Nanobody design against 6-carboxy-5,6,7,8-tetrahydropterin synthase

The target is 6-carboxy-5,6,7,8-tetrahydropterin synthase from a bacterium of the PVC group, and the sequence used may cover just one domain. The site is built around a short strand, S92 to L95 in the sequence below, together with the strand residue Y71. Helices contribute D63 and R64 at one side, along with H107 and a patch running from C79 to K87, while loops supply D66, H67, E73, M90 and K91.

That paragraph and everything after it number each chain sequentially, so the binder's positions do not follow an antibody scheme.

Target sequence: MLTVSKQCQFDAAHVLTRHEGQCRNLHGHTYRVIVEVAEAEEGSDMVIDFKDLKQVIREVILDRFDHAFIYNEASESECEIAAVIAKHGMKSAGLPFRSTAENLARHFYDALATRVNVVAVKVFETPESCAEYRRDAGGRP

Starting nanobody (VHH): QVQLQESGGGLVQPGGSLRLSCAASGSVSSINQMGWYRQPPGKQREWVATISYYGGTYYADSVKGRFAISRDNAKNTVYLQMNDLKPEDTAVYYCNAYVGNELSWGQGTQVTVSS

Predicted structure:
Amino acid sequence: MLTVSKQCQFDAAHVLTRHEGQCRNLHGHTYRVIVEVAEAEEGSDMVIDFKDLKQVIREVILDRFDHAFIYNEASESECEIAAVIAKHGMKSAGLPFRSTAENLARHFYDALATRVNVVAVKVFETPESCAEYRRDAGGRP
Amino acid sequence: QVQLQESGGGLVQPGGSLRLSCAASGSVSSINQMGWYRQPPGKQREWVATISYYGGTYYADSVKGRFAISRDNAKNTVYLQMNDLKPEDTAVYYCNAYVGNELSWGQGTQVTVSS
């Protein structure tokens, strides 16, 4: 299967409530995201124009999450923080789940799948560690 | 760029209701959170309510229980239902939206609550 990949970065803050380690404190990352896309039609010699993929990534990921406070809308304490951020007109990005790298990778995959033939999404919170959400075998996303 | 246009303002008696609308046009695929602010006569603009992309809502203490923010993503429109209006709610009401990392503002709609 012919694929191409494109990377992006964004800066965001979050907190993992009920976490036993350092992530229970509000903190930030420069997230790196790698998006892998396959050909739209099987047997095509071309997958997607990198300019078009860049635009989709911008709309789906960067515009929503860059310089935002990412929070779990199911968490009362995270919502209290988000309310203060909203009061001051600052950018936030609410999600229906904890903002772990694993959940972000799945979320980005699902959002991208409506736009492109996405195969996998990797999310790095640090240069050394990533979570990957990959297409189930035998299925297009 | 996104353009925002408020509507639904007017004169209402204390205890009455109004519904404000703010329609977005232009590059609407980049719209993230949207909000309502107001500027009372002679005062600084103050936050009223915010709605996240997925529908989470947040309110200033002065309007909790009386105002409700909602959005229709298919129409790229945010609403503010204002109930039990009081004279202190008199202000120019502005909507805003994050488009990428930039705030875009509407031009405002006047709400006057008077006997």
């Amino acid at each position: 299967m012919l694929t191409v990949s494109k990377q992006c970065q964004f800066d965001a803050a979050h907190v993992l409530t009920r976490h036993e380690g350092q992530c229970r404190n509000l903190h930030g990352h420069t997230y790196r995201v790698i998006v892998e896309v396959a050909e739209a039609e099987e047997g095509s010699d071309m997958v997607i124009d990198f300019k078009d993929l860049k635009q989709v990534i911008r709309e789906v990921i960067l515009d929503r999450f860059d310089h935002a406070f990412i929070y779990n809308e199911a968490s009362e304490s995270e919502c209290e923080i988000a309310a203060v951020i909203a009061k001051h007109g600052m950018k936030s990005a609410g999600l229906p789940f904890r903002s772990t790298a694993e959940n972000l990778a799945r979320h980005f995959y699902d959002a991208l799948a409506t736009r492109v033939n996405v195969v996998a999404v990797k999310v790095f919170e640090t240069p050394e560690s990533c979570a990957e959400y990959r297409r189930d075998a035998g299925g297009r996303p | 760029q996104v353009q925002l246009q408020e509507s639904g303002g007017g004169l209402v008696q204390p205890g009455g209701s109004l519904r404000l609308s703010c329609a977005a046009s232009g590059s609407v695929s980049s719209i993230n959170q949207m909000g309502w602010y107001r500027q009372p006569p002679g005062k600084q603009r103050e936050w009223v309510a915010t709605i996240s992309y997925y529908g989470g809502t947040y309110y200033a203490d002065s309007v909790k229980g009386r105002f409700a923010i909602s959005r229709d993503n298919a129409k790229n429109t945010v609403y503010l239902q204002m109930n039990d209006l009081k004279p202190e709610d008199t202000a120019v009401y502005y909507c805003n939206a994050y488009v990428g990392n930039e705030l875009s503002w509407g031009q405002g709609t006047q709400v006057t609550v008077s006997s």

The structures and binding changes described here are computed predictions, not experimental observations. Every swap is in the binder, and each variant is compared with the parent sequence, meaning the best design up to that point.

1. S52N leaves predicted binding about the same. In CDR2, the serine hydrogen-bonds to the target's E73, whereas the longer asparagine bonds to the target's Y71. The binder's Y37 also gains a bond to the backbone of target A86. One polar contact seems to substitute for another, and the parent sequence keeps serine.

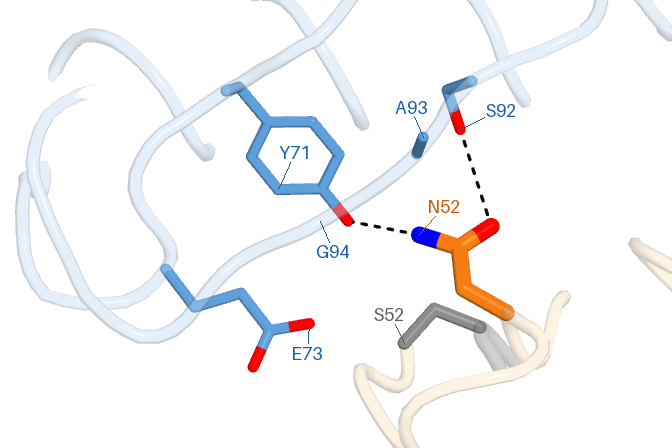
S52N near target Y71, E73 and S92 to G94, with the old side chain in gray, the new one in orange and target residues in blue. In every panel, a dashed line is a polar contact in that particular model; the text follows the consensus of the predictions, so the two can differ.

2. S29Y makes no appreciable predicted difference. This CDR1 serine only grazes the target's E59, and tyrosine lays its ring against that residue. Covering a charged, probably exposed side chain may be worth little, and the swap is not kept.

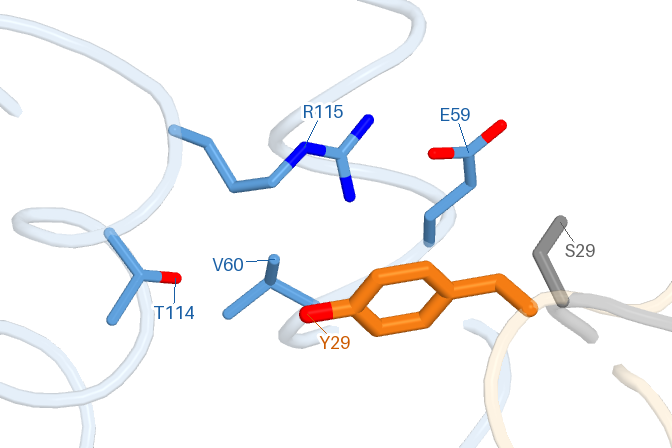
S29Y with target E59, V60, T114 and R115.

3. Q33E/Y98F is predicted to strengthen binding. In CDR1, Q33 lies against the target's K91 and bonds to S92 and the backbone of M90 and S92. Glutamate reaches further along the strand, bonding to target Y71, S92 and the G94 backbone and packing against Y71, S92 and A93. A carboxylate is well suited to accepting bonds from hydroxyls and backbone amides like these. In CDR3, F98 gives up tyrosine's bond to the target's G89 backbone but stays against M90 and K91. The binder's framework adds contacts with target A83 and A86, while its N32, T50 and Y53 each lose one. Neither swap can be credited alone, and both enter the parent sequence.

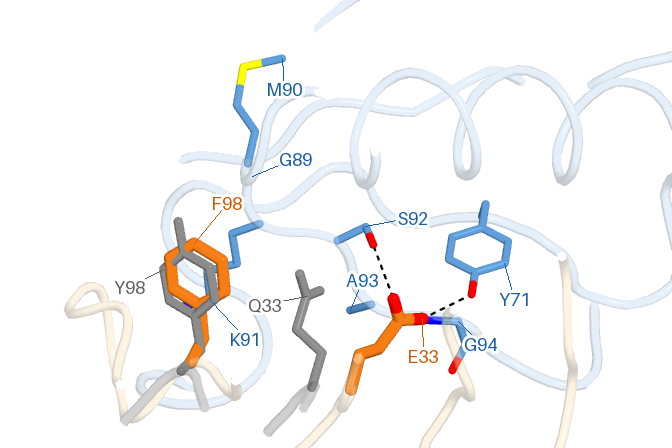
Q33E/Y98F with target Y71 and G89 to G94.

4. E33F/Y54F gives a large predicted loss. The model cannot place this variant reliably, so there are no new contacts to inspect. Phenylalanine can make neither E33's bonds to the target's strand and Y71 nor the bond from Y54, in CDR2, to target H107. Either loss could be responsible, and the pair is dropped.

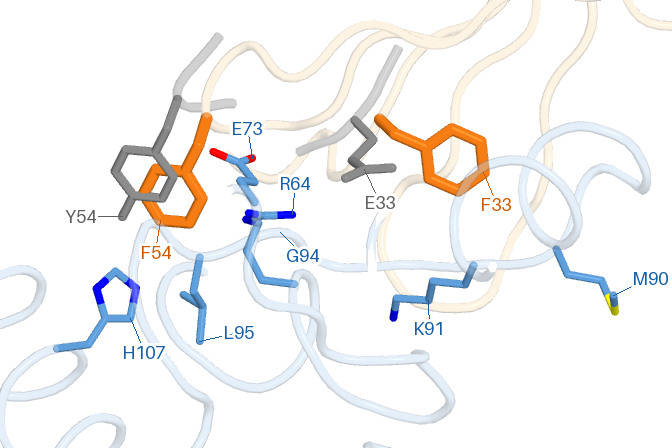
E33F/Y54F with target R64, E73, M90, K91, G94, L95 and H107.

5. N101D/E102R is expected to be a weaker binder. In CDR3, N101 bonds to the target's D66 and K91, but aspartate only brushes K91. It lacks the amide's donor group and may be repelled by D66. Position 102 makes no lasting target contact with either side chain, although an indirect effect cannot be excluded. Neither swap is kept.

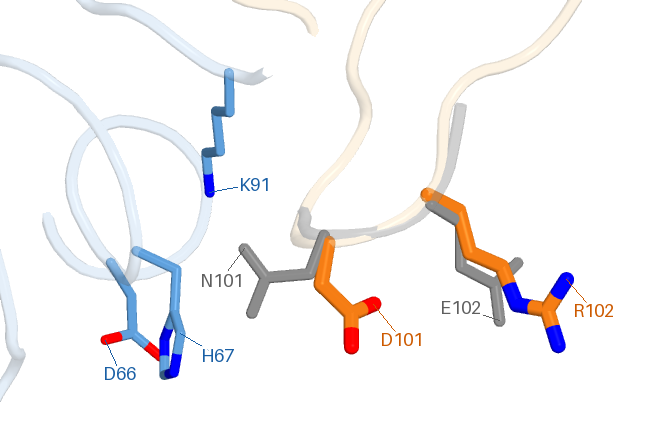
N101D/E102R with target D66, H67 and K91.

6. Y54P/N101Q is predicted to weaken binding sharply. No dependable binding arrangement emerges. Proline removes the ring that rests on target L95, P96 and H107, and it also constrains the CDR2 backbone. Glutamine moves the amide at 101 further out, perhaps out of register with target D66 and K91. The effects cannot be separated, and the parent sequence stands.

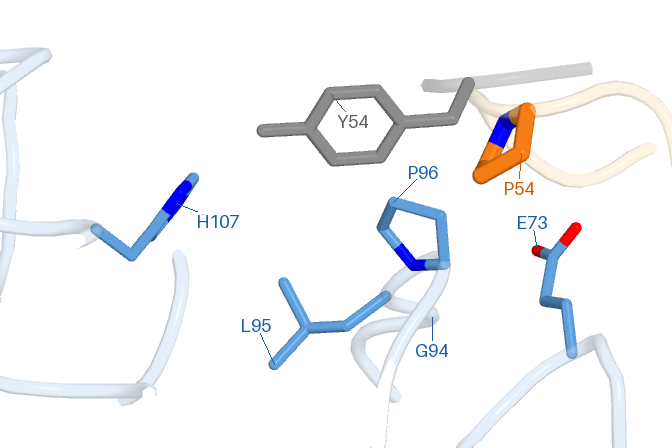
Y54P with target E73, G94, L95, P96 and H107.

7. S52E brings a large predicted loss and is discarded. The model no longer settles on a complex. Serine donates a hydrogen bond to the target's E73, so glutamate would put a longer, like-charged side chain beside that acid. Repulsion and crowding are plausible causes, given that neutral, shorter asparagine is tolerated here.

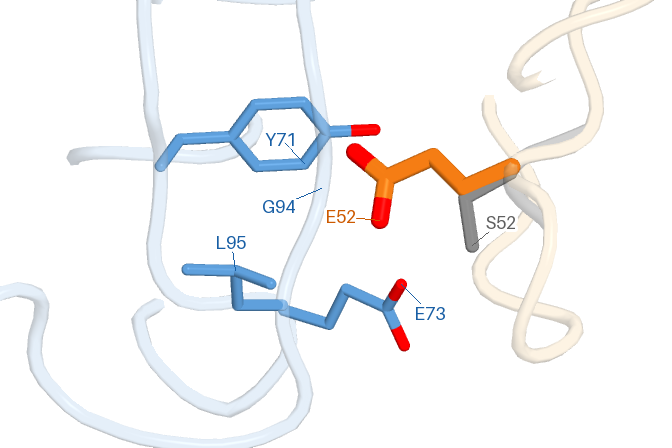
S52E laid onto the earlier design's pose, with target Y71, E73, G94 and L95.

8. S29R/E33I is expected to be a much weaker binder. Its placement on the target is uncertain. Arginine replaces a serine that lies at the fringe of target E59 and R64, and isoleucine removes the carboxylate that bonds to target Y71, S92 and G94. The second looks chemically more costly, but this pair does not prove it. Both are dropped.

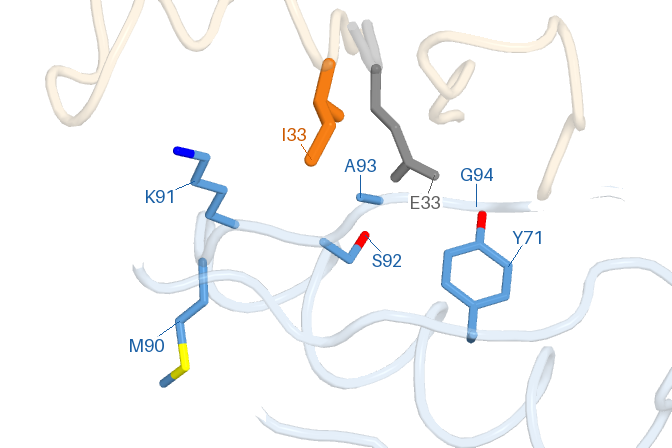
E33I with target Y71 and M90 to G94.

9. With E33P/N101S, the predicted loss is large. Again there is no trustworthy complex. Proline cannot reproduce E33's side-chain bonds and may distort CDR1, while serine may be too short to span target D66 and K91 as asparagine does. The parent sequence is unchanged.

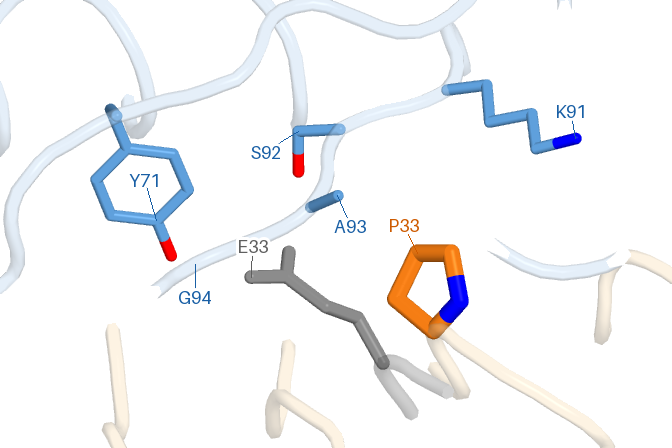
E33P with target Y71 and K91 to G94.

10. Y58L gives a predicted gain. In the parent sequence, this CDR2 tyrosine packs against and bonds to the target's Y71. Leucine gives up the bond but fits against Y71, C79 and A82, a largely nonpolar patch that seems to suit a compact aliphatic side chain. The binder's S52 now also touches target G94, while E33 stops packing against Y71 but keeps its bond to it. L58 is carried forward.

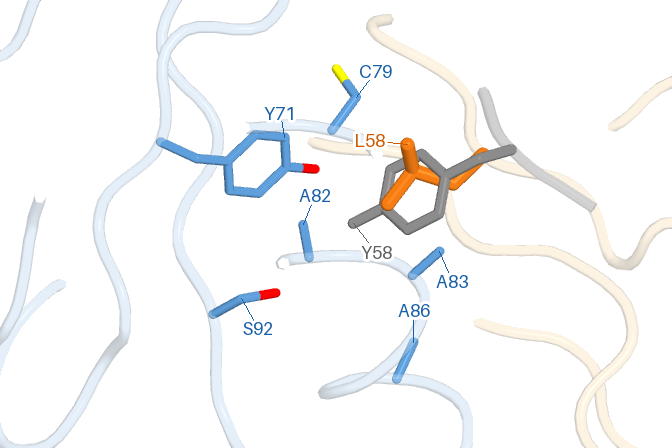
Y58L with target Y71, C79, A82, A83, A86 and S92.

11. Y54Q is predicted to weaken binding greatly. Tyrosine covers target L95, P96 and H107 and bonds to the histidine. With glutamine the binder shifts, position 54 merely grazes target Y71, and the binder's S52 comes away from target G94. This single swap shows that Y54 matters in the model, probably because a flexible amide cannot replace a broad ring with a hydroxyl at its tip. Tyrosine stays.

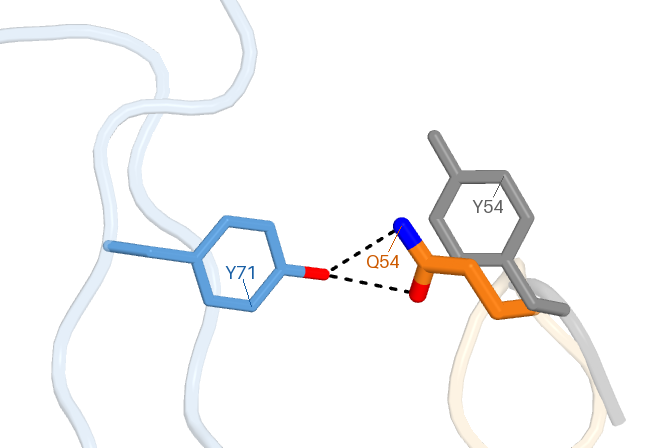
Y54Q with target Y71, the old binder laid onto the new pose.

12. I31Y/E33I results in a predicted loss. In CDR1, Y31 packs against the target's R64, which I31 hardly reaches. I33 still lies on target S92 and A93 but makes none of glutamate's hydrogen bonds. The binder's S30 also loses its hold on target D63, and S52 its contact with G94. The added packing apparently does not repay the lost polar contacts, and the pair is not kept.

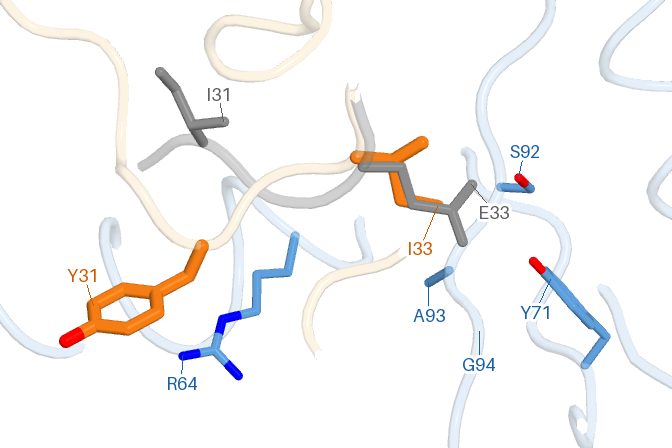
I31Y/E33I with target R64, Y71, S92, A93 and G94.

13. E33D/N101T is expected to be a stronger binder. Aspartate preserves glutamate's bonds to target Y71, S92 and G94 with a shorter side chain. Threonine gives up asparagine's bonds to target D66 and K91 and packs against H67. Nearby, the binder's N32 gains packing on target A93 and a bond to the G94 backbone, and its G100 forms a backbone-to-backbone bond with target D63. Both loops may be settling closer to the target, though the contribution of each swap is unknown. Both join the parent sequence.

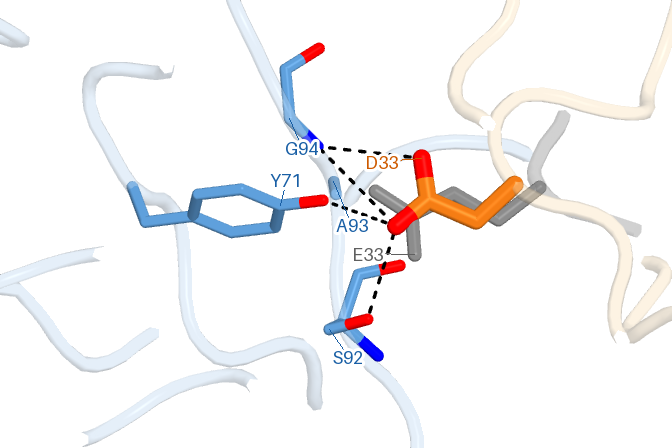
E33D with target Y71, S92, A93 and G94.

14. L58I/F98W leaves predicted binding essentially unchanged. Isoleucine remains on target C79 and A82, trading Y71 for A83. Tryptophan covers target M90 and K91 just as phenylalanine does, and the binder's T101 loses its contact with target H67. Both positions seem to allow some variation in hydrophobic shape, unless the effects cancel. The parent sequence is retained.

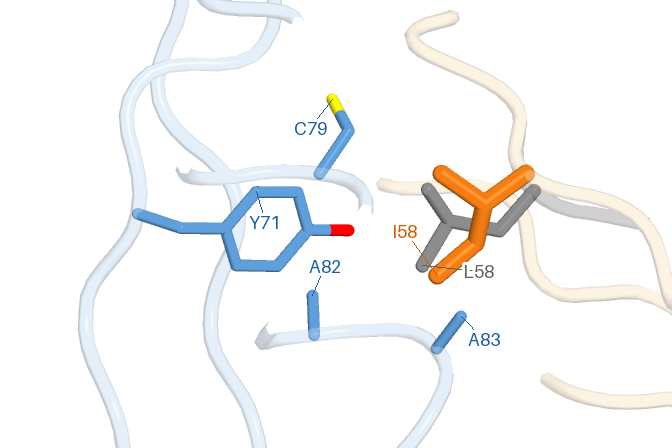
L58I with target Y71, C79, A82 and A83.

15. N32I/S52W produces a large predicted loss. The binder moves to a different pose, with I32 against the target's D52 and Q55, and W52 against target I48 and V116 and bonded to the R115 backbone. At the original site, isoleucine could not make N32's bond to target G94, and tryptophan probably would not fit where serine sits between target E73 and G94. The variant is dropped.

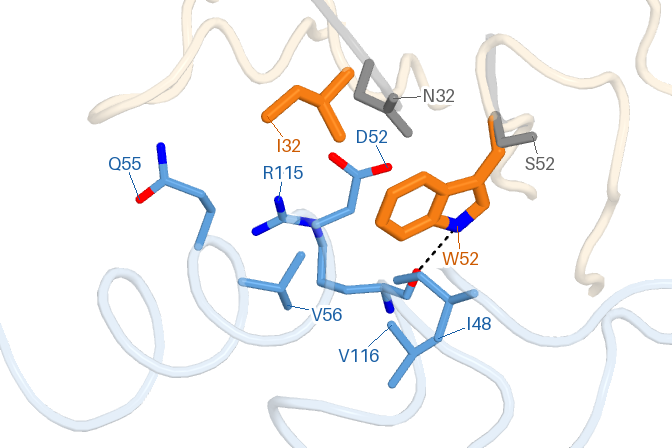
N32I/S52W with target I48, D52, Q55, V56, R115 and V116, the old binder laid onto the new pose.

16. T50L/L103Y is predicted to weaken binding. Position 50, in CDR2, stays in marginal contact with target Y71 and A86 and now also grazes S92. Position 103, in CDR3, only skims target G89 and now M90. Meanwhile the binder's D33 loses its bond to target Y71, and T101 its packing on H67. The extra bulk may disturb neighbors without making useful contacts of its own, and neither swap is kept.

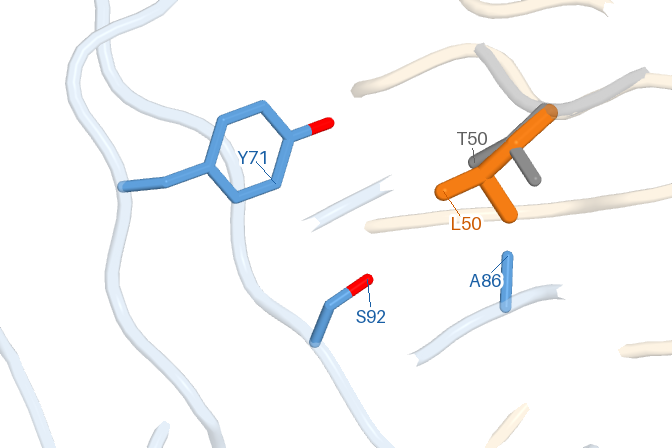
T50L with target Y71, A86 and S92.

The best design overall is variant 13, which differs from the start by Q33D/Y58L/Y98F/N101T. It shows a large predicted gain over the starting nanobody, and its interface is modelled with confidence.

Final sequence: QVQLQESGGGLVQPGGSLRLSCAASGSVSSINDMGWYRQPPGKQREWVATISYYGGTLYADSVKGRFAISRDNAKNTVYLQMNDLKPEDTAVYYCNAFVGTELSWGQGTQVTVSS

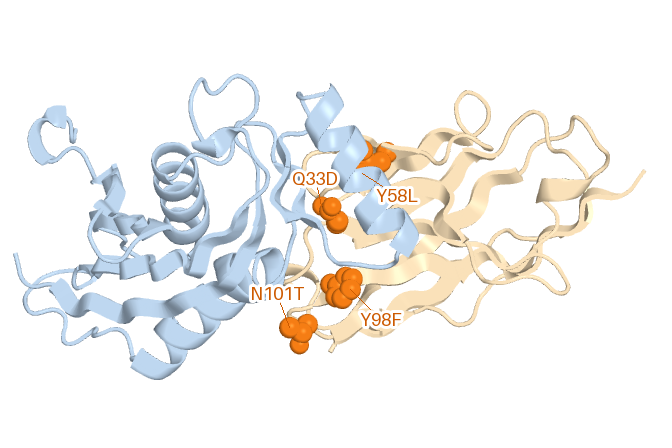
The final complex, with the target in pale blue, the binder in pale orange and side chains that differ from the start as orange spheres.

The predictions favor a polar center with hydrophobic contacts around it. At binder position 33 they favor an acid that bonds to target Y71, S92 and the G94 backbone, with N32 alongside. Every variant with a nonpolar residue at 33 fares worse, although each carries a second swap. Position 54 is best left as tyrosine against target L95, P96 and H107, and position 52 small, neutral and polar beside target E73. Position 58 suits a branched aliphatic residue on target C79 and A82, and 98 an aromatic ring on target M90 and K91. Threonine at 101 works in combination with D33, so bonds from this side chain to target D66 and K91 appear dispensable. The binder's S30 and G100 hold target D63, and its framework residues Y37 and W47 meet the helix around target A86.

The predictions argue against an acid or a bulky ring at 52, against replacing Y54, and against removing the hydrogen-bonding group at 33. Larger side chains at the marginal positions 29, 31, 50 and 103 bring no predicted gain in any variant tried.